User: How can a nanobody grip a surface of strands and loops where charged, small polar and greasy side chains sit close together? The target is a polymer-forming cytoskeletal protein from Pseudomonas, possibly just one domain of it.

Target sequence: MKKLFAALLALLPLTSHADTTIVTGNSSVTINGKTYHGRNVSVSGNGNVVVDGVRQEGSLVGPITVVVNGDANSISTQSGDVRVQGGAKKVKTMSGDVHVAGNILGDVSTMSGDITAQVIKGGAHSETGDIGKGF

Starting nanobody: QVQLQESGGGLVQAGGSLRLSCAASGTIFSDNIMGWYRQAPGKEREFVAAIGSGGGTVYADSVKGRFTISRDNAKNTVYLQMNSLKPEDTAVYYCAVLDLFTPRPSGAGYWGQGTQVTVSS

Predicted starting complex, target first:
């Protein structure tokens, strides 16, 4: 309901590493414009991208935007925003927004991030975020 | 695994302030979400605030603007600065490690033993 996307991001102090985000599944994952191929793609708390246990070059700083180029299995994000072009099985977020174009087959949980999908078939839990349809 | 020890609770008059600390031991503090929950007598445990591995924060609406969560990864410690306290803030405050990948009914994987905060009117 409401509102407020003027709920503007709580702007973080001068520098921060990206908060942790982990995506599993068989689809490629684009993070801040770079595409990774693997079954487990994550950004760790120090900003490193790790694909199937292998650290990639570089380190991300600040907000991240993640696109899953198909279905995801599980999505867990602290503050990075995630868009899934297919469906997902499980979604958890702290404050990042997750938009799933298809259905979510299992449980969803958020603290303040919004989770949207066509149909959420599992249980839904939210501390303060919105969970529901959003397209 | 992680062990959590809260401190800093006590009795304070309405309008006052307290700062809670939570010392964590264990190997994975810097990658986890840390949080504070509270439980008043006769009520369910409720979310207060959380802070992500890179410093992003989330607050329950009832405390937003009055409470500030922070973390010091070098000291493995998370803090909750509570200002403008109200009698309805009276509760046992629990520090928690929030693991987004572990199934759980309560949302948190590991809890401290809690510290009492009492706000008198």
């Amino acid at each position: 309901m409401k509102k407020l996307f003027a709920a503007l991001l709580a702007l973080l102090p001068l520098t921060s590493h990206a908060d942790t985000t982990i995506v599993t599944g068989n689809s490629s994952v684009t993070i801040n414009g770079k595409t990774y191929h693997g079954r487990n793609v994550s950004v760790s708390g120090n900003g490193n991208v790790v694909v199937d246990g292998v650290r990639q070059e570089g380190s991300l700083v600040g907000p991240i935007t993640v696109v899953v180029n198909g279905d995801a299995n599980s999505i867990s994000t602290q503050s990075g925003d995630v868009r899934v072009q297919g469906g997902a099985k499980k979604v958890k977020t702290m404050s990042g927004d997750v938009h799933v174009a298809g259905n979510i087959l299992g449980d969803v949980s958020t603290m303040s991030g919004d989770i949207t999908a066509q149909v959420i078939k599992g249980g839904a839990h939210s501390e303060t975020g919105d969970i529901g349809k959003g397209f | 695994q992680v062990q959590l020890q809260e401190s800093g609770g006590g009795l304070v008059q309405a309008g006052g302030s307290l700062r809670l600390s939570c010392a964590a031991s264990g190997t994975i503090f810097s990658d986890n979400i840390m949080g504070w929950y509270r439980q008043a007598p006769g009520k369910e445990r409720e979310f207060v605030a959380a802070i992500g591995s890179g410093g992003g924060t989330v607050y329950a609406d009832s405390v937003k603007g009055r409470f500030t969560i922070s973390r010091d990864n070098a000291k493995n410690t998370v803090y909750l600065q509570m200002n403008s306290l109200k009698p309805e803030d009276t509760a046992v405050y629990y520090c928690a490690v929030l693991d987004l990948f572990t199934p759980r009914p309560s949302g948190a994987g590991y809890w401290g033993q809690g510290t009492q905060v009492t706000v008198s009117s």

Model: It has to cover greasy groups without leaving buried polar ones unpaired. All structures and binding effects here are computed, not measured. Numbering is sequential along each chain, not by an antibody scheme, and mutations are always in the nanobody. The starting design is the initial running best, though the model cannot place it confidently on the target.

User: What happens with phenylalanine in place of Gly52, in CDR2?

Model: This mutant is predicted to bind worse and is dropped. Neither version docks reliably, so contacts cannot say why.

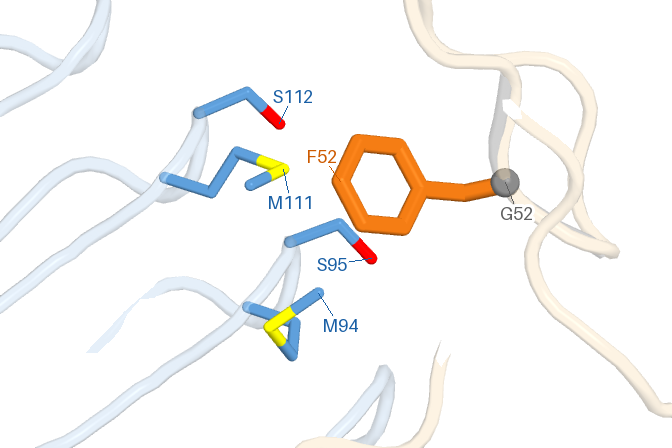
Phenylalanine in place of Gly52, with the old side chain in gray, the new in orange, and target residues including Met94 and Met111 in blue. Dashes in these pictures mark polar contacts in a single prediction; the text follows the consensus of the predictions, so the two can differ.

User: And glutamate in place of Asp31, in CDR1, with tyrosine in place of Ile51, in CDR2?

Model: The modelled interaction is about the same. The binding position remains uncertain, and the starting design stays.

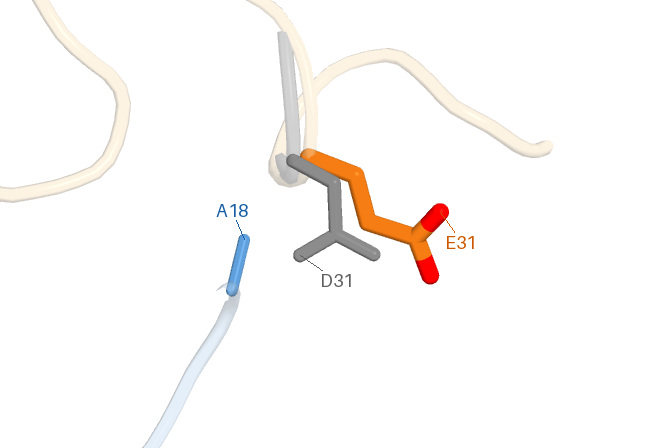
Glutamate in place of Asp31, shown with the target's Ala18.

User: What about glycine in place of Ile33, in CDR1, and glutamate in place of Arg104, in CDR3?

Model: The modelled interface deteriorates, so neither is kept. One mutation removes a greasy side chain and the other reverses a charge, but without a trustworthy complex the cause is unclear.

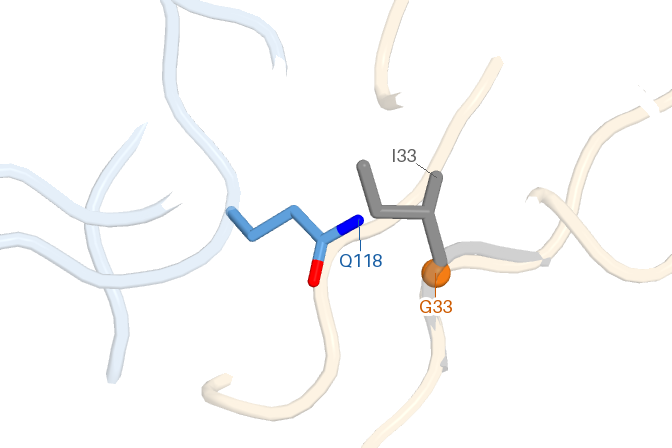
Glycine in place of Ile33, shown with the target's Gln118.

User: Methionine in place of Val58, in CDR2, plus lysine in place of Leu100, in CDR3?

Model: By the model, this mutant is less likely to bind. There is again no dependable structure to interpret, and the running best stands.

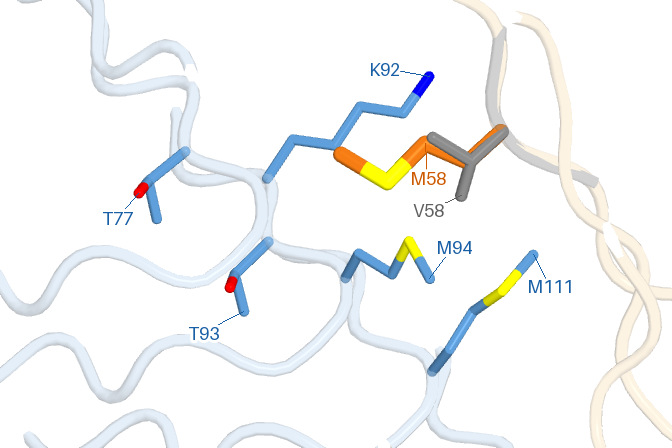
Methionine in place of Val58, with target residues including Lys92, Met94 and Met111.

User: How about isoleucine in place of Gly56, in CDR2, and glutamate in place of Leu98, in CDR3?

Model: The modelled interface improves, and this becomes the running best. The nanobody now settles into a defined position, with Ile56 against the target's Asp19 and Met94, and Glu98 in a salt bridge with the target's Lys92. Pairing opposite charges plausibly anchors CDR3, though either mutation could be responsible.

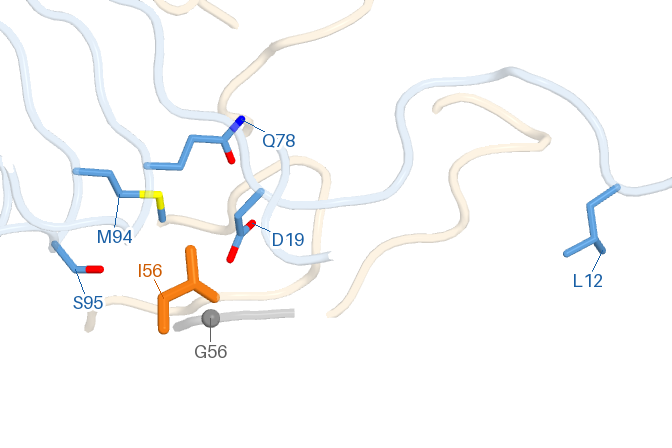
Isoleucine in place of Gly56, with target residues including Asp19 and Met94.

User: What do serine in place of Ala50 and leucine in place of Gly54 do to CDR2?

Model: They are predicted to destabilize the complex greatly and are discarded. In the running best, Ala50 rests on the target's Met111 and the Gly54 backbone hydrogen-bonds to its Asp19; the mutant has no reliable placement. A hydroxyl may suit the methionine poorly, or leucine may crowd a turn that needs glycine.

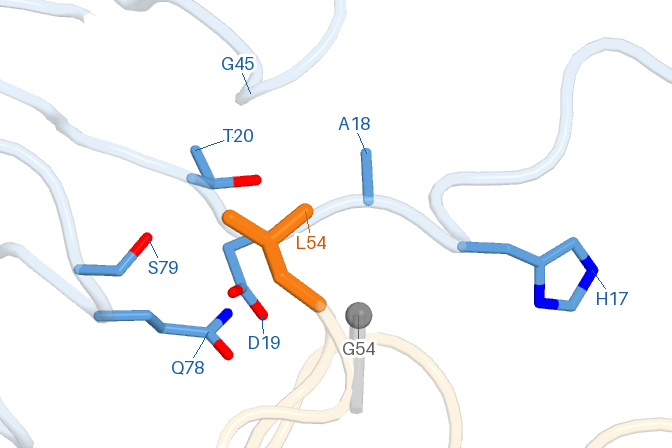
Leucine in place of Gly54, overlaid on the earlier complex with target residues including Asp19 and Gln78.

User: And leucine in place of Val58, together with leucine in place of Phe101, in CDR3?

Model: The modelled interaction gets much weaker, so the running best is unchanged. Val58 nestles among the target's Met94, Met111 and Ser112, while Phe101 lies against its Ile22. The mutant no longer docks convincingly. Both replacements are still hydrophobic, which suggests a problem of shape.

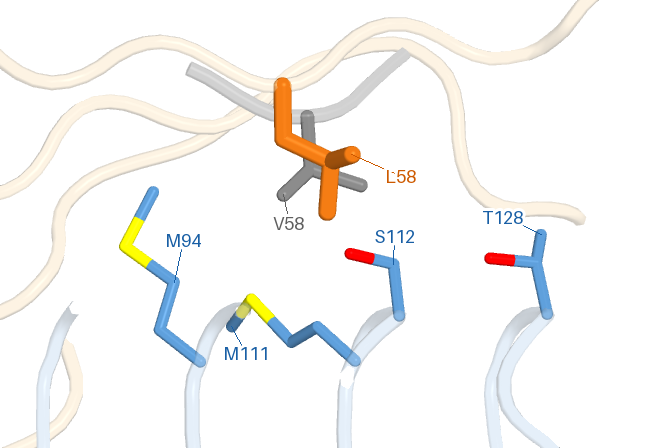
Leucine in place of Val58, with the target's Met94, Met111, Ser112 and Thr128.

User: What about aspartate in place of Phe29, in CDR1?

Model: This mutant is predicted to bind better and takes over as the running best. Neither side chain touches the target consistently, so the effect seems indirect. Framework Tyr37 gains packing and a hydrogen bond with the target's Glu127. The Gly54 backbone switches from the target's Asp19 to its Gln78, while Ser53 loses its backbone bond to Gln78 and Ile56 leaves Asp19.

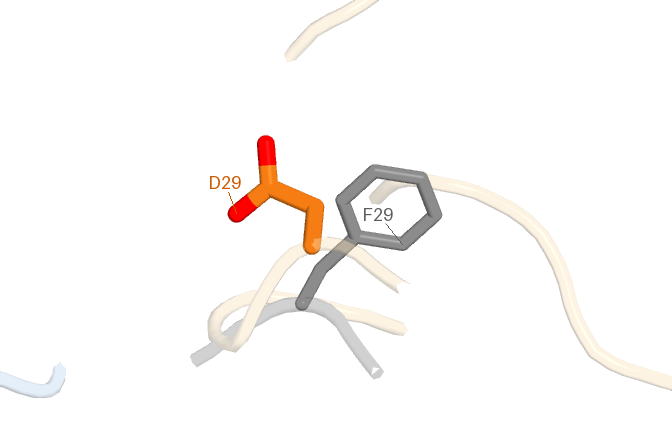
Aspartate in place of Phe29, with no target residue close enough to draw.

User: Threonine in place of Ser30, in CDR1, and arginine in place of Gly52?

Model: The modelled interface deteriorates sharply, and both are set aside. Ser30 only grazes the target's His17, and Gly52 its Gln78 and Met94, yet the mutant loses any clear placement. As with phenylalanine earlier, position 52 may lack room for a large side chain, although threonine could contribute.

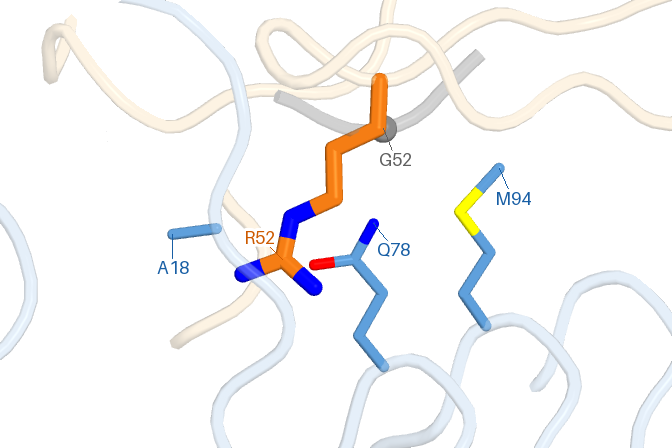
Arginine in place of Gly52, with the target's Ala18, Gln78 and Met94.

User: What does leucine in place of Phe101 do alone?

Model: Predicted binding is essentially unchanged, and Phe101 stays. In the running best the ring lies on the target's Thr20 and Ser76; leucine meets its Ile22 instead, and Ser53 regains its backbone bond to the target's Gln78. The ring seems dispensable. That points to leucine at 58 as the earlier problem, though the background differs.

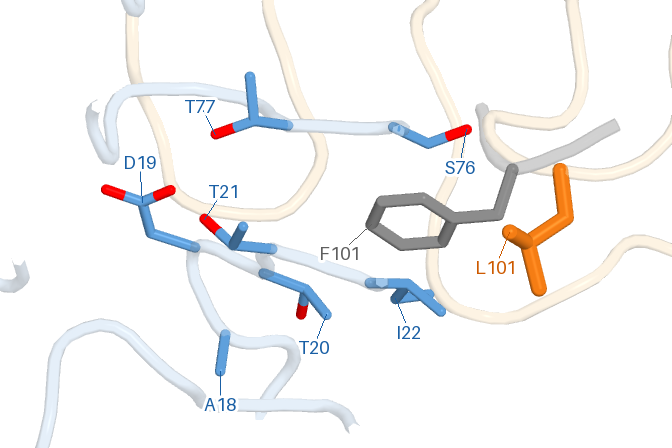
Leucine in place of Phe101, with target residues including Thr20, Ile22 and Ser76.

User: And leucine in place of Ile56 with glutamine in place of Glu98?

Model: The model makes this mutant less likely to bind, so it is dropped. Ile56 sits against the target's Ser79 and Glu98 pairs with its Lys92, whereas the mutant's placement is uncertain. Glutamine is about glutamate's size but cannot form a salt bridge, a plausible cause that is not separable from the change at 56.

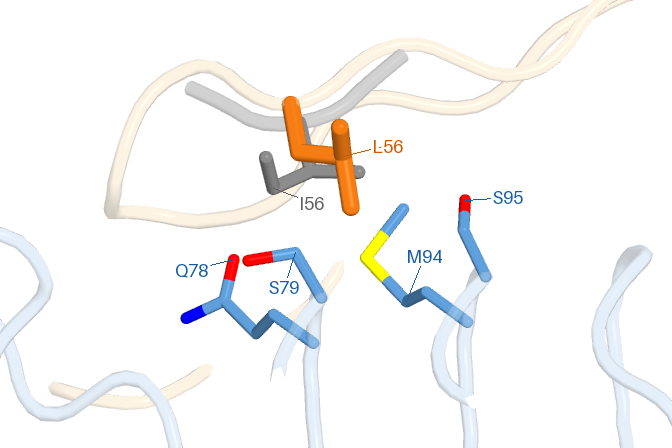
Leucine in place of Ile56, with the target's Gln78, Ser79, Met94 and Ser95.

User: How about serine in place of Ile56 and proline in place of Ala108, in CDR3?

Model: The modelled interaction gets much stronger, making this the running best. Where isoleucine leans on the target's Ser79, serine hydrogen-bonds to its Asp19 and packs against Met94. Pro108 just brushes the target's Glu127, which Ala108 does not steadily touch. Elsewhere in CDR3, Pro103 gains packing on the target's Asp107 and Val108, and the Arg104 backbone bonds to its Ser109. A hydroxyl suits a carboxylate and proline may stiffen the loop, so either or both could matter.

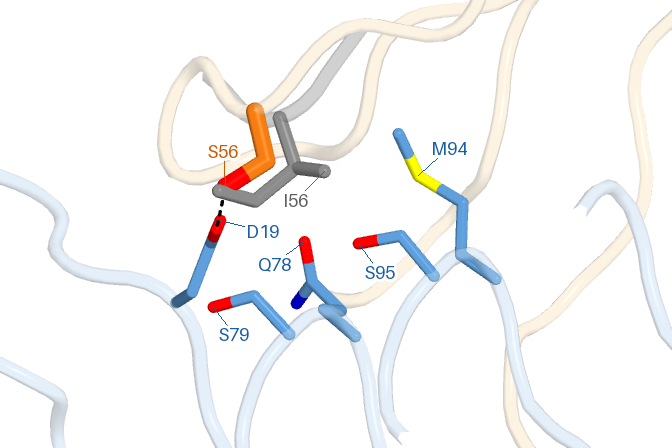
Serine in place of Ile56, with target residues including Asp19, Ser79 and Met94.

User: What follows from tyrosine in place of Ser56 and methionine in place of its neighbor Thr57?

Model: The mutant is predicted to bind far worse and is not kept. Tyrosine lies on the target's Ser79 and Ser95, giving up serine's contacts with Asp19 and Met94. Residue 57 only skims the target's Met94 either way. New CDR3 contacts with the target's Ser76, Lys92 and His125 do not compensate. Tyrosine's hydroxyl probably sits too far out to replace serine's.

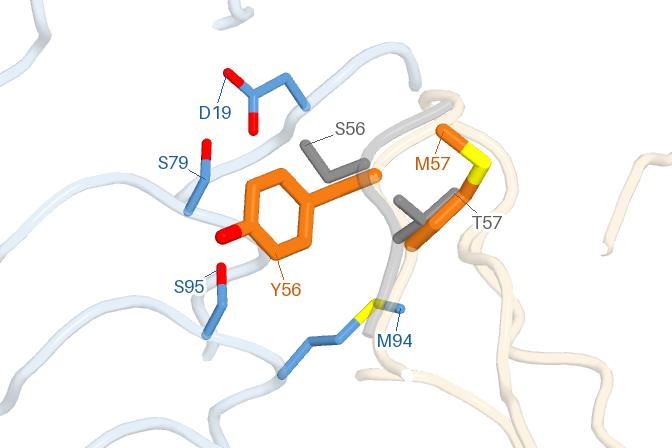
Tyrosine in place of Ser56 and methionine in place of Thr57, with the target's Asp19, Ser79, Met94 and Ser95.

User: Arginine in place of Ala50, plus serine in place of Thr57?

Model: The pair is predicted to destabilize the complex severely, leaving the running best as it is. No credible docking remains. Thr57 hardly meets the target, but Ala50 packs on its Met111, so a long, charged side chain at that hydrophobic contact is the likelier cause.

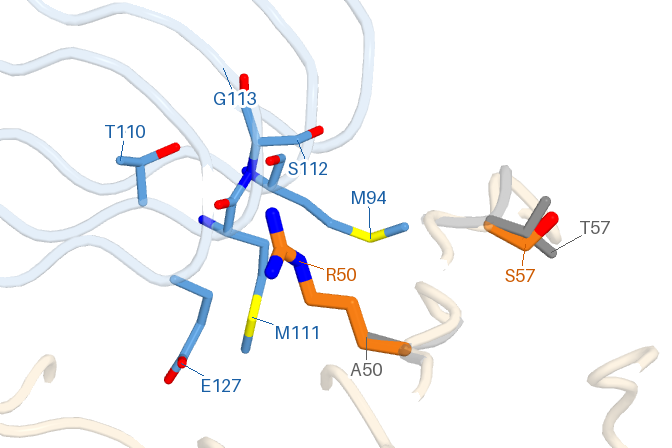
Arginine in place of Ala50 and serine in place of Thr57, overlaid on the earlier complex with target residues including Met94 and Met111.

User: What about glycine in place of Ser53, in CDR2, and glutamine in place of Ser106, in CDR3?

Model: The modelled interaction gets weaker, and both serines stay. Ser53 hydrogen-bonds to the target's Gln78 through backbone and side chain, whereas glycine merely grazes Gln78 and His17. Position 106 loses only a faint touch on the target's His125, so the missing hydrogen bonds probably matter more.

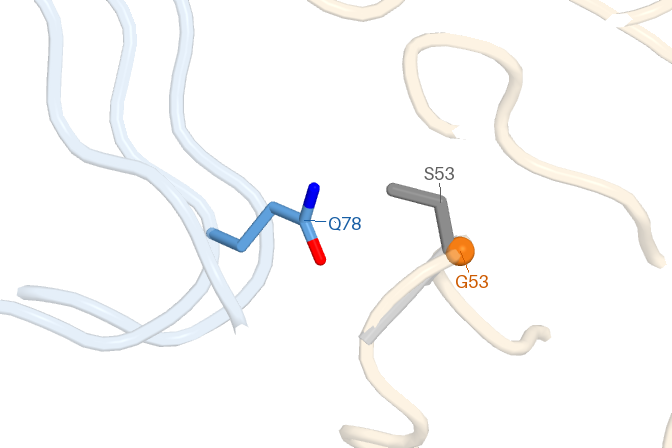
Glycine in place of Ser53, with the target's Gln78.

User: And valine in place of both Asp99 and Leu100, in CDR3?

Model: This mutant is far less likely to bind, by the model, and is discarded. Neither valine holds onto the target, so the Asp99 backbone bond to its Lys92 and Leu100's packing on its Ser76 and Gln78 disappear. Thr102, Pro103 and Arg104 also lose contacts with the target's Lys92, Lys90 and Ser109, respectively. Adjacent beta-branched residues may reshape the loop.

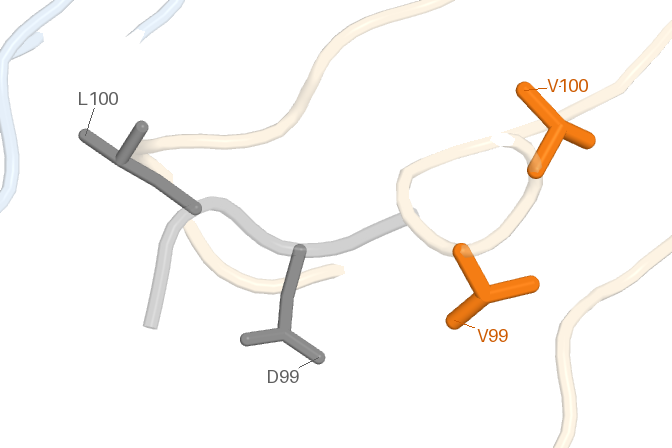
Valine in place of both Asp99 and Leu100, with no target residue close enough to draw.

User: Threonine in place of Ser30, this time with glutamate in place of Pro103?

Model: Predicted binding is worse, so the running best holds. Proline packs on the target's Lys90, Asp107 and Val108; glutamate makes only a backbone hydrogen bond to Lys90, with no salt bridge. Thr30 drifts from the target's His17. CDR1 gains contacts with the target's Thr20 and Gln78, but Tyr37 loses its hold on Glu127 and Gly54 its bond to Gln78, suggesting that the whole nanobody shifts.

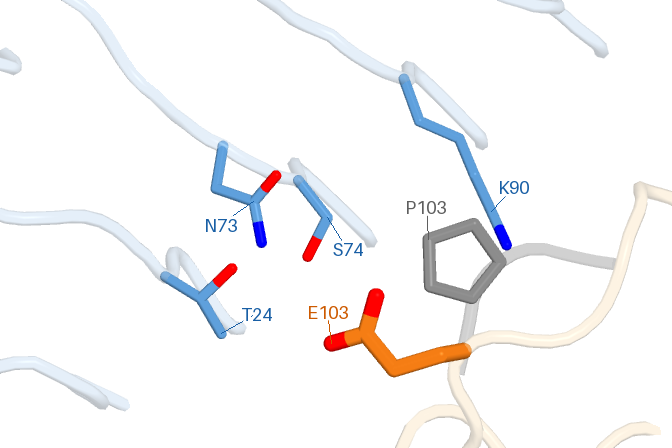
Glutamate in place of Pro103, with target residues including Ser74 and Lys90.

User: How about lysine in place of Glu98 and methionine in place of Pro103?

Model: The modelled interface deteriorates greatly, and neither is carried forward. The salt bridge to the target's Lys92 vanishes, and methionine trades proline's packing for glancing contacts with the target's Lys92, Thr93 and Ser109. Asp99 and Thr102 lose their backbone bonds to that lysine, and Phe101 leaves the target's Ile22. Charge repulsion and a looser loop could both contribute.

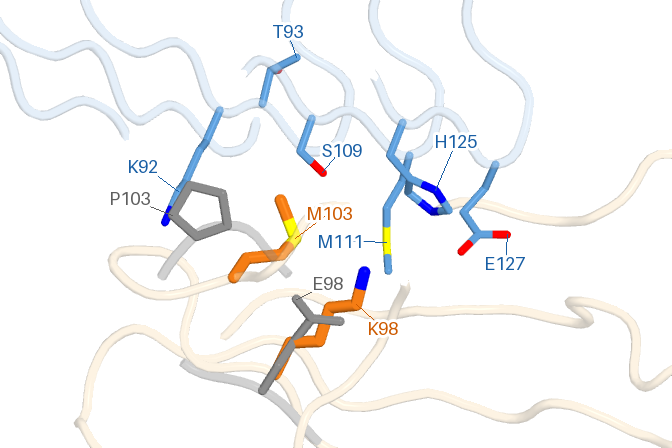
Lysine in place of Glu98 and methionine in place of Pro103, with target residues including Lys92 and Ser109.

User: Which design comes out best overall?

Model: The one with aspartate in place of Phe29, serine in place of Gly56, glutamate in place of Leu98 and proline in place of Ala108. It is predicted to bind far better than the start, with a confidently modelled interface.

Final nanobody: QVQLQESGGGLVQAGGSLRLSCAASGTIDSDNIMGWYRQAPGKEREFVAAIGSGGSTVYADSVKGRFTISRDNAKNTVYLQMNSLKPEDTAVYYCAVEDLFTPRPSGPGYWGQGTQVTVSS

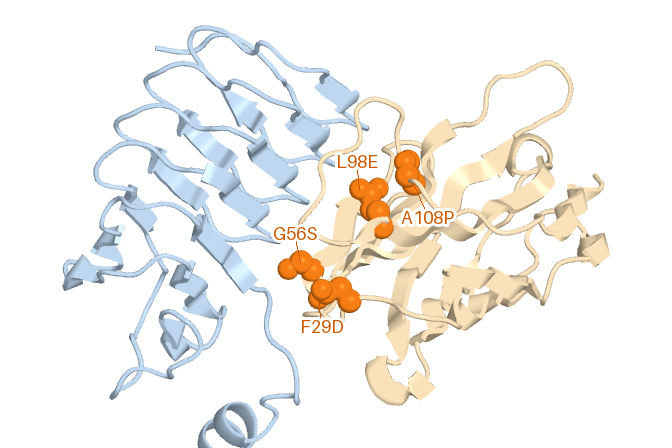
The whole final complex, with the target pale blue, the nanobody pale orange, and side chains that differ from the start as orange spheres.

User: So what does this target want from a binder?

Model: The predictions favor an acidic side chain at 98 facing the target's Lys92, and a CDR3 shaped to offer backbone hydrogen bonds to that lysine and to the target's Ser109. Leu100, a hydrophobic residue at 101 and Pro103 supply packing, while Pro108 may steady the loop.

In CDR2 they favor small residues: serines at 53 and 56 for the target's Gln78 and Asp19, and glycines at 52 and 54. Ile33, Ala50 and Val58 give compact hydrophobic cover to the target's Met94 and Met111. From the framework, Tyr37 and Phe47 meet the target's Glu127, and Asn73 its His17. Aspartate at 29 seems to help indirectly.

They disfavor bulk at 52 and 54, tyrosine at 56, polar or charged groups at 50, longer side chains at 58, loss of the negative charge at 98, and replacing Pro103 or the Asp99–Leu100 pair. Most of these inferences rest on paired mutations, so each position's share remains uncertain.